Our starting design is a 70-residue minibinder that lays two helices against its target, a bacterial response regulatory domain-containing protein. Every complex here is a computer model, and every binding outcome is a prediction drawn from such models.

The target sequence: MSSISSRDDVFLGGVRVLVVDDSGPVRGLMTEILEQYGAAVTTVSSASEALEILAHERPDVLVSDLEMPDKDGYWLIGQIRGLPPWRGGATPAAALTGLTGPEERARILRAGFQYHIEKPVAPRKLAGIVAILAKAQSP

The starting binder: NELSEEEKRKIADAAWWARMGAAFIIKIRRRGGKPSPRLIKIYEELQKLLRELGMDDEADEIEKEVKENQ

This is the structural model for those sequences.
């Protein structure tokens, strides 16, 4: 009897997340996970679409895959960071990737992401990172 | 052996997502919940992608875990 995990559960109510990934089922899974924690999730299939949506919807957090056809996650974050803050240029962003190592991490952070999420990542940890990023934007 | 590094990463990525979907379904069931029809469909699509990459044995292993948890 008794549950301990409910006190440690992440809560994303009121947090708007933009997820960028070229795989439909992956976008769906990310949505299911983040919505379970209370987030409002928008997904897009390309970096170009992400730029358009970011300008209109002004998400609280961006989660982007790095490896996408045509324009990758590095291109995307470079475009975003070129925007003024009131146009979304300071949107907290995490890169989700299977690439590892200190050089790749340094490149990700230098590109303008605040967090490097290495695959695999547990659903609760993914939601926790989103929560951290959303709070950094608040102050 | 004929697989490029890019193809190897694609296979690893597909396996990871299928396992994550399965783990999420199992977590919901263990907490006494019922995964949504949308989540089940997503899991099935992830399994299909893994099989299309030639990873039937791994897909079968993942499916066995899901069935053992209802």
């Amino acid at each position: 009897m008794s549950s301990i995990s409910s006190r440690d559960d992440v809560f994303l109510g009121g947090v708007r997340v933009l997820v960028v990934d070229d795989s439909g089922p992956v976008r769906g899974l990310m949505t299911e996970i983040l919505e379970q924690y209370g987030a409002a999730v928008t997904t897009v299939s390309s970096a170009s679409e992400a730029l358009e949506i970011l300008a209109h919807e002004r998400p609280d957090v961006l989660v982007s895959d790095l490896e996408m056809p045509d324009k990758d996650g590095y291109w995307l974050i470079g475009q975003i960071r070129g925007l003024p803050p009131w146009r979304g240029g300071a949107t907290p962003a995490a890169a989700l990737t299977g690439l590892t190592g200190p050089e790749e991490r340094a490149r990700i952070l230098r590109a303008g992401f605040q967090y490097h999420i290495e695959k695999p990542v547990a659903p609760r940890k993914l939601a926790g990172i989103v929560a951290i990023l959303a709070k950094a934007q608040s102050p | 052996n004929e697989l490029s590094e890019e193809e190897k990463r694609k296979i690893a990525d597909a396996a990871w997502w299928a396992r994550m979907g399965a783990a999420f379904i199992i977590k919901i069931r263990r907490r006494g919940g019922k995964p949504s029809p949308r989540l089940i469909k997503i899991y099935e699509e992830l399994q299909k992608l893994l099989r299309e990459l030639g990873m039937d044995d791994e897909a079968d292993e993942i499916e066995k875990e899901v069935k053992e948890n209802q």

The binder's first helix sets Trp16, Trp17, Met20 and Phe24 against a largely nonpolar target surface that includes Leu29, Ile33, Pro120 and Pro123. Around them, binder Arg9, Asp13 and Arg31 form salt bridges with target Glu67, Lys119 and Asp9, respectively. The connecting loop and second helix surround target Glu32 and cover target Pro25. Each design is built on the current lead, initially this one, and compared with it.

Relative to the current lead, S36T+L39F is predicted to bind far worse. Binder Ser36 hydrogen-bonds to target Glu32, and binder Leu39 rests against the same glutamate. Threonine keeps a hydroxyl, but both substitutions add bulk, which may crowd this corner. The variant has no reliable placement on the target, so its contacts cannot tell us more.

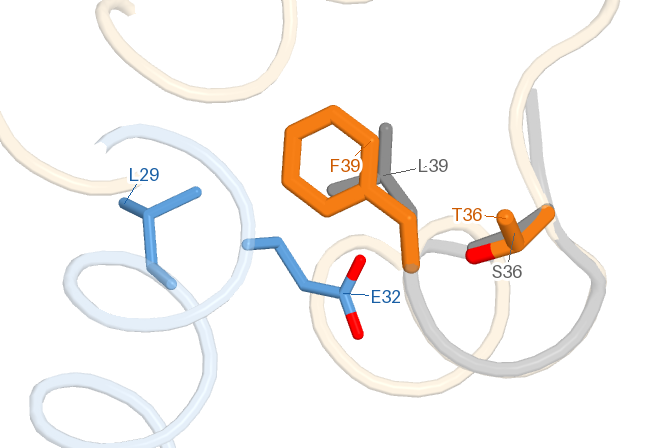
S36T+L39F near target Leu29 and Glu32, with old side chains gray, new ones orange and target residues blue. Dashes in these pictures mark polar contacts in a single prediction; the description keeps to bonds found in a majority of the models.

With the same baseline, D13S+E45M sharply lowers predicted affinity. Binder Asp13 pairs with target Lys119, whereas the shorter, uncharged serine holds no lasting contact. Binder Glu45 lies against target Pro25, which methionine only grazes. The binder's Arg31 also loses its salt bridge, so weakened charge pairing is a plausible cause.

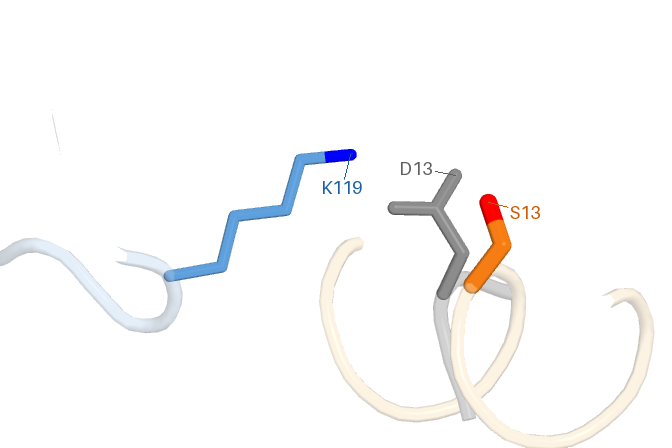
D13S beside target Lys119.

The next design, F24G+E45L, is modeled as strongly destabilizing for binding. Binder Phe24 spreads its ring across target Glu32, Ile33, Gln36 and Pro123. Glycine offers no side chain to fill that space and tends to loosen helices. The model finds no convincing fit, and we cannot separate this loss from the leucine replacing binder Glu45.

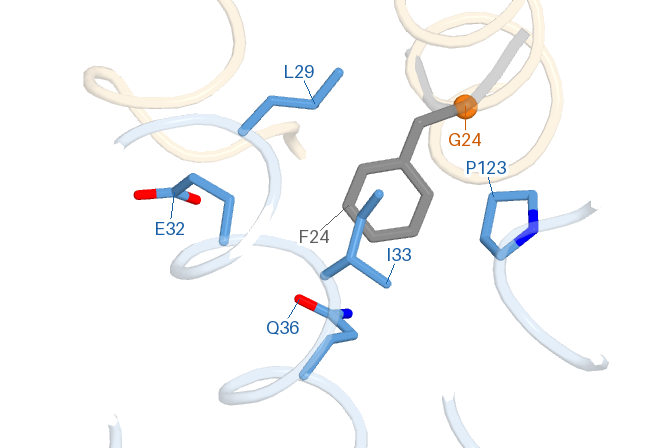
F24G overlaid on the earlier design's pose, with target Leu29, Glu32, Ile33, Gln36 and Pro123.

D13W+W17E is expected to weaken binding greatly. Binder Trp17 contacts target Val26, Leu29, Met30, Leu96 and Lys119. Glutamate brings a charge to those mostly oily neighbors, which is usually costly, while tryptophan at binder position 13 gives up the salt bridge to Lys119. The variant's position on the target is uncertain.

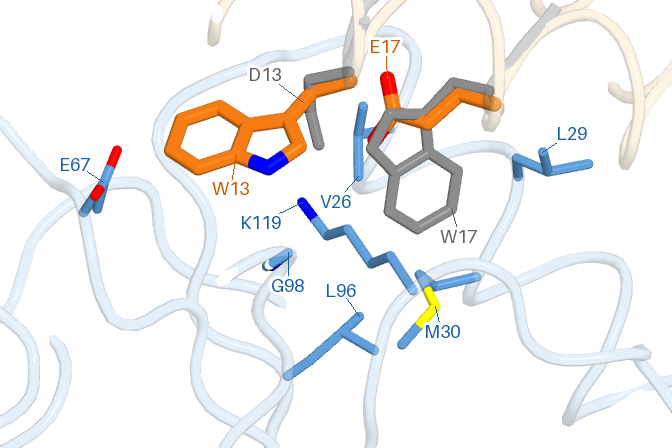
D13W+W17E overlaid on the earlier design's pose, with target residues including Val26, Leu29, Met30 and Lys119.

The predicted interaction with the D13W+L46Y variant suffers badly. Again the binder loses its acidic partner for target Lys119, and now Leu46, which sits against target Pro25, becomes a larger ring with a polar tip. No dependable binding arrangement emerges, and either substitution could be responsible.

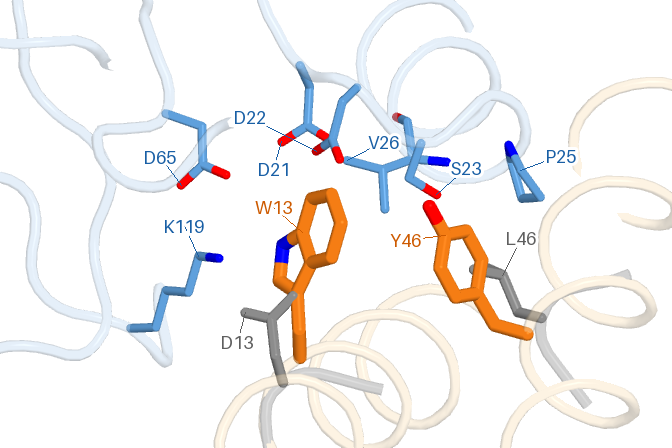
D13W+L46Y overlaid on the earlier design's pose, with target residues including Pro25, Val26, Asp65 and Lys119.

Next we model M20I+S36N, and it appears to impair binding. Binder Met20 reaches target Leu29, Ile33, Pro123 and Leu126, but the shorter, branched isoleucine retains only Leu29 and Pro123. Asparagine at binder position 36 preserves the hydrogen bond to target Glu32. Reduced reach may explain the decline, although binder Arg9 and Arg31 also lose their salt bridges.

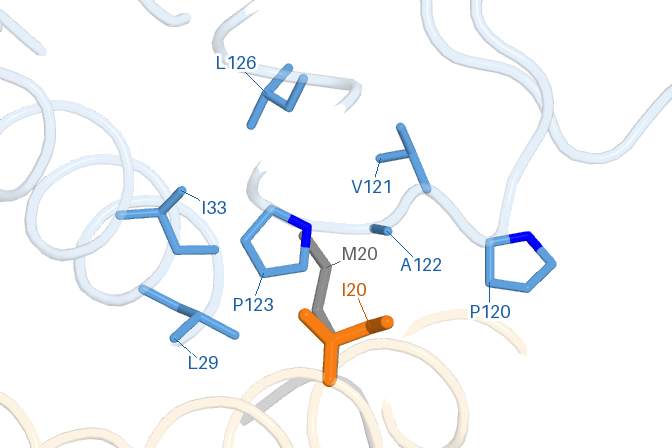
M20I with target residues including Leu29, Ile33, Pro123 and Leu126.

Against the current lead, G21P+S36I is predicted to bind much more weakly. Binder Gly21 just brushes target Leu29 from within the first helix, where proline would interrupt backbone hydrogen bonding. Isoleucine cannot reproduce the side-chain hydrogen bond from binder Ser36 to target Glu32. Both are plausible liabilities, and the model cannot place the variant with confidence.

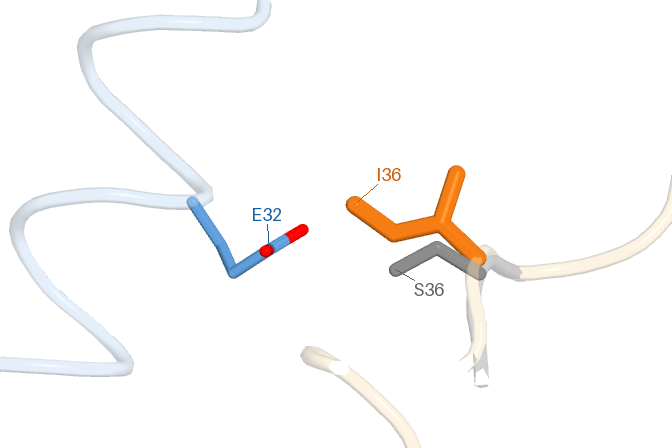
S36I overlaid on the earlier design's pose, beside target Glu32.

F24L+R38V cuts computed affinity well below the baseline. Leucine keeps binder position 24 hydrophobic but offers less surface than the ring. Binder Arg38 both leans on target Glu32 and forms a salt bridge with it, and valine has neither the length nor the charge for that job. No trustworthy complex results.

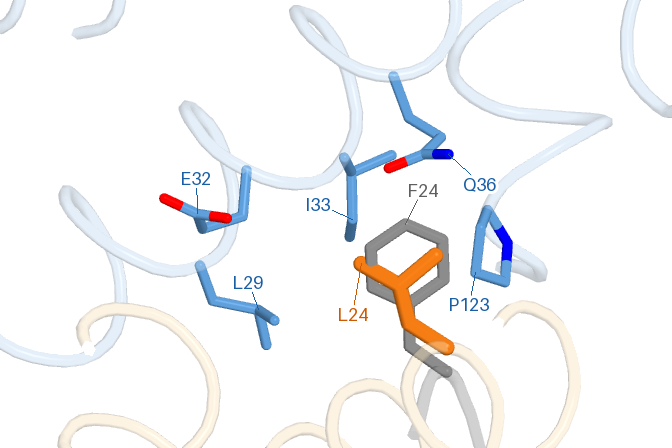
F24L among target Leu29, Glu32, Ile33, Gln36 and Pro123.

For D13S+R38L, the predicted verdict is severely destabilizing for binding. The pair removes the charges that binder Asp13 presents to target Lys119 and binder Arg38 presents to target Glu32. Losing anchors on both helices may be why the binder has no well-defined seat.

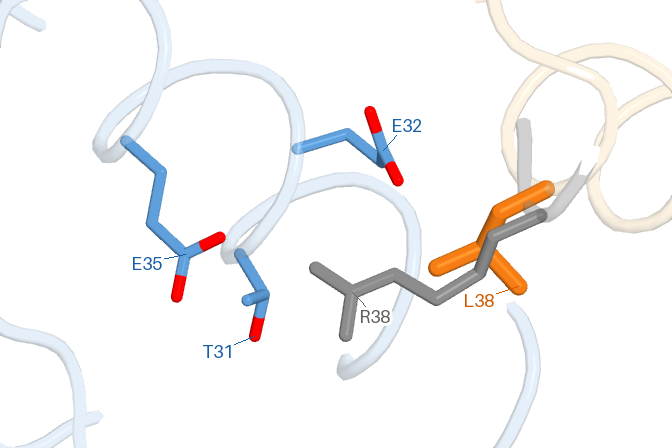
R38L near target Thr31, Glu32 and Glu35.

G21F+R38Y is expected to weaken binding by a wide margin. Phenylalanine puts a large ring where binder Gly21 approaches target Leu29, perhaps more than the gap can hold. Tyrosine at binder position 38 can donate a hydrogen bond but cannot balance the charge of target Glu32. The docking is too uncertain to test either explanation.

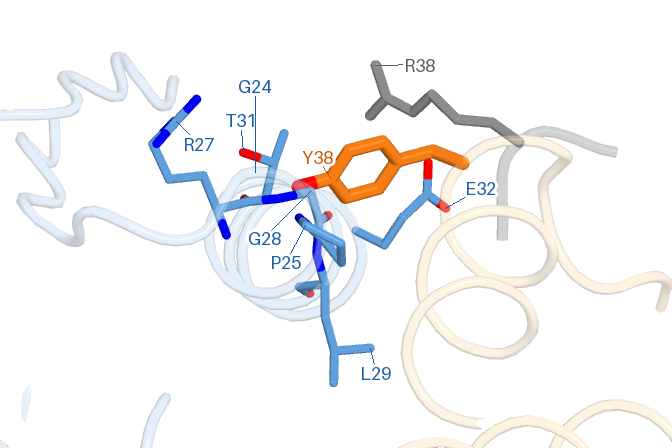
R38Y overlaid on the earlier design's pose, with target residues including Gly28, Thr31 and Glu32.

The modeled interaction with R38W+L49T suffers heavily. Tryptophan supplies bulk at binder position 38 without the salt bridge to target Glu32, and threonine shortens the nonpolar side chain that binder Leu49 places against target Pro25. Again there is no credible fit. These repeated results suggest that the arginine matters, though it is never changed alone.

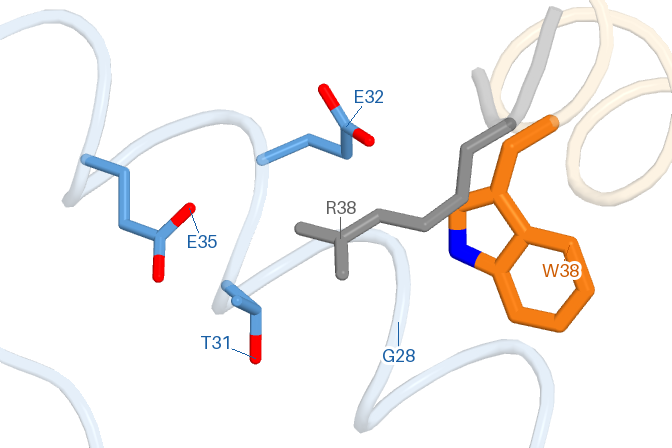
R38W near target Gly28, Thr31, Glu32 and Glu35.

When we model W16R+L46I, it appears to impair binding substantially. Binder Trp16 covers target Lys119, Pro120 and Val121. Arginine contacts Gly98 and Lys119 instead, giving up nonpolar coverage that probably suits this loop. Isoleucine at binder position 46 still meets target Pro25. Elsewhere, binder Asp13 comes close to the like-charged target Asp65, Arg9 loses its salt bridge, and Met20 and Glu45 lose contact with target prolines.

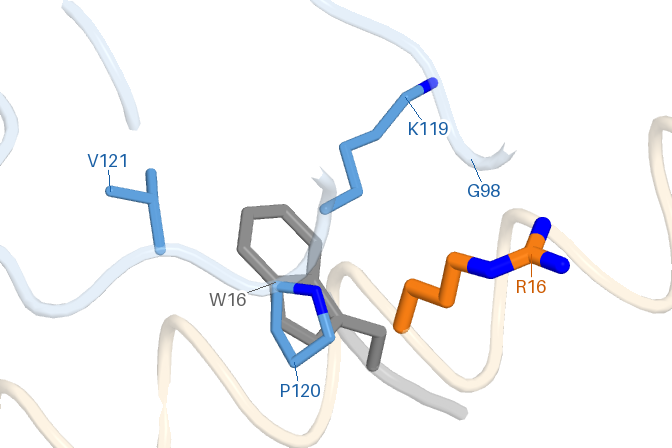
W16R against target Gly98, Lys119, Pro120 and Val121.

Relative to the current lead, W17N+K27M is predicted to bind far better. Asparagine gives up much of binder Trp17's hydrophobic contact, but stays against target Val26 and adds a hydrogen bond to target Lys119. Binder Lys27 hydrogen-bonds to target Tyr37 at the price of sitting near the positive Arg124. Methionine removes that likely repulsion and settles against target Pro123.

Meanwhile, binder Met20 shifts from target Ile33 and Pro123 toward Met30 and Pro120, perhaps using room the tryptophan vacates, and binder Arg31 loses its bridge to target Asp9. We cannot divide the credit between the substitutions, and both carry forward in the new lead.

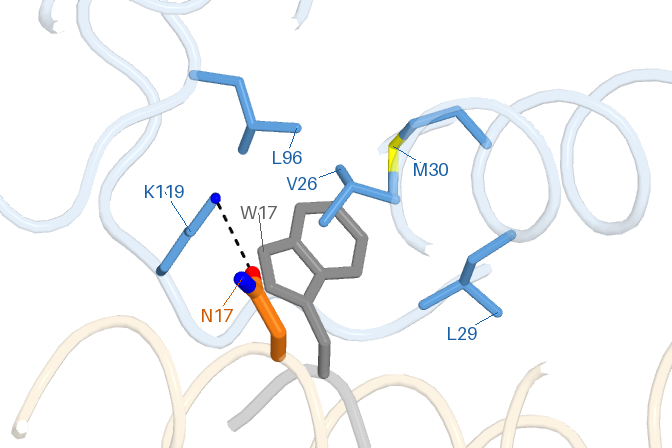
W17N with target Val26, Leu29, Met30, Leu96 and Lys119.

With that lead as the baseline, R19Q+G21A raises predicted affinity. Alanine turns binder Gly21's glancing touch on target Leu29 into a close contact, and it generally stabilizes helices better than glycine. At binder position 19, arginine and glutamine alike only skim target Pro120. The contacts point toward the alanine, without isolating its effect. This design becomes the current lead, with all four substitutions.

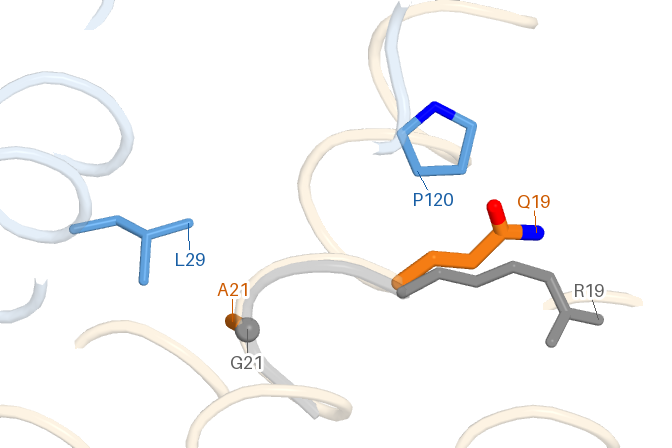
R19Q+G21A near target Leu29 and Pro120.

L3Y+R9K comes out roughly neutral for predicted binding. Binder position 3 makes no persistent target contact as either leucine or tyrosine. In the current lead, binder Arg9 simply rests against target Glu67, whereas lysine forms a salt bridge with it. That bridge brings no evident net gain, so neither substitution is kept.

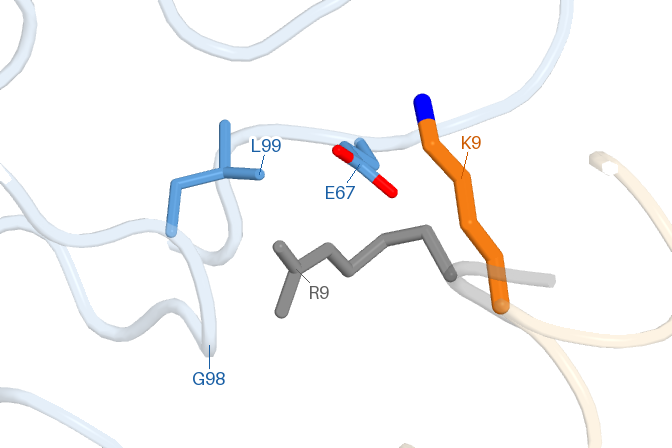
R9K near target Glu67, Gly98 and Leu99.

A21L+L46F is expected to weaken binding considerably. Leucine at binder position 21 still contacts target Leu29, and phenylalanine at 46 reaches target Val26 as well as Pro25. Binder Arg38 gains a salt bridge to target Glu35, while binder Arg31 loses the one it makes to target Asp8 in the current lead. These contacts do not explain so large a drop, though the extra bulk may strain the fit.

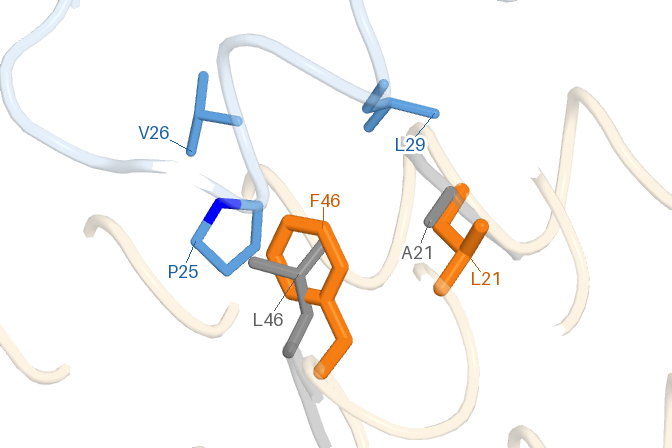
A21L+L46F beside target Pro25, Val26 and Leu29.

The predicted interaction with F24Y+L39Y suffers greatly. Tyrosine adds a hydroxyl to binder Phe24's ring, which lies partly against the nonpolar target Ile33 and Pro123, and it enlarges binder Leu39 beside target Glu32. Crowding or a buried polar group could be responsible, but the model gives no firm placement to examine.

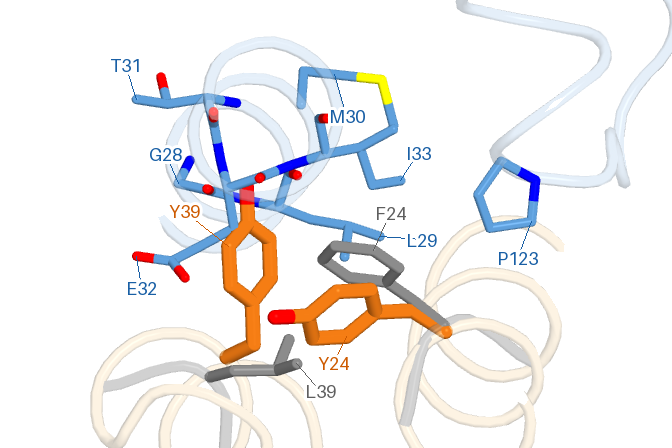
F24Y+L39Y overlaid on the earlier design's pose, with target residues including Leu29, Glu32, Ile33 and Pro123.

The best design overall is therefore W17N+R19Q+G21A+K27M. It is predicted to bind far better than the start, and its interface is modeled with confidence.

The final sequence: NELSEEEKRKIADAAWNAQMAAAFIIMIRRRGGKPSPRLIKIYEELQKLLRELGMDDEADEIEKEVKENQ

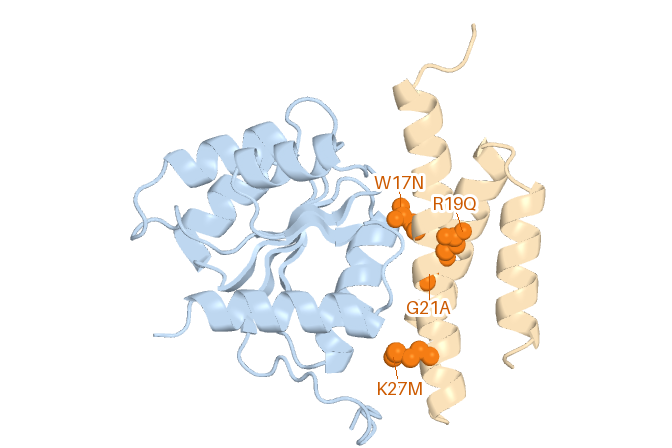
The final complex, with the target pale blue, the binder pale orange and side chains that differ from the start shown as orange spheres.

So what does this target want? Since the substitutions all come in pairs, each preference is an inference. The predictions favor a hydrophobic face on the binder's first helix: Trp16 over the target loop around Pro120, flexible Met20 toward Leu29 and Met30, and Phe24 against Ile33 and Pro123. Alongside them, they favor a small alanine at binder position 21, neutral, hydrogen-bonding Asn17 by target Lys119, and uncharged Met27 against target Pro123.

They also favor keeping binder Asp13 opposite target Lys119, and binder Arg38, Ser36 and Leu39 around target Glu32, with Ile42, Glu45 and Leu46 covering target Pro25. They argue against removing those salt bridges, placing positive charge near target Arg124, putting proline in the first helix, or enlarging binder positions 21, 39 and 46 beyond alanine, leucine and leucine, respectively. In these models, a well-matched side chain counts for more than a big one.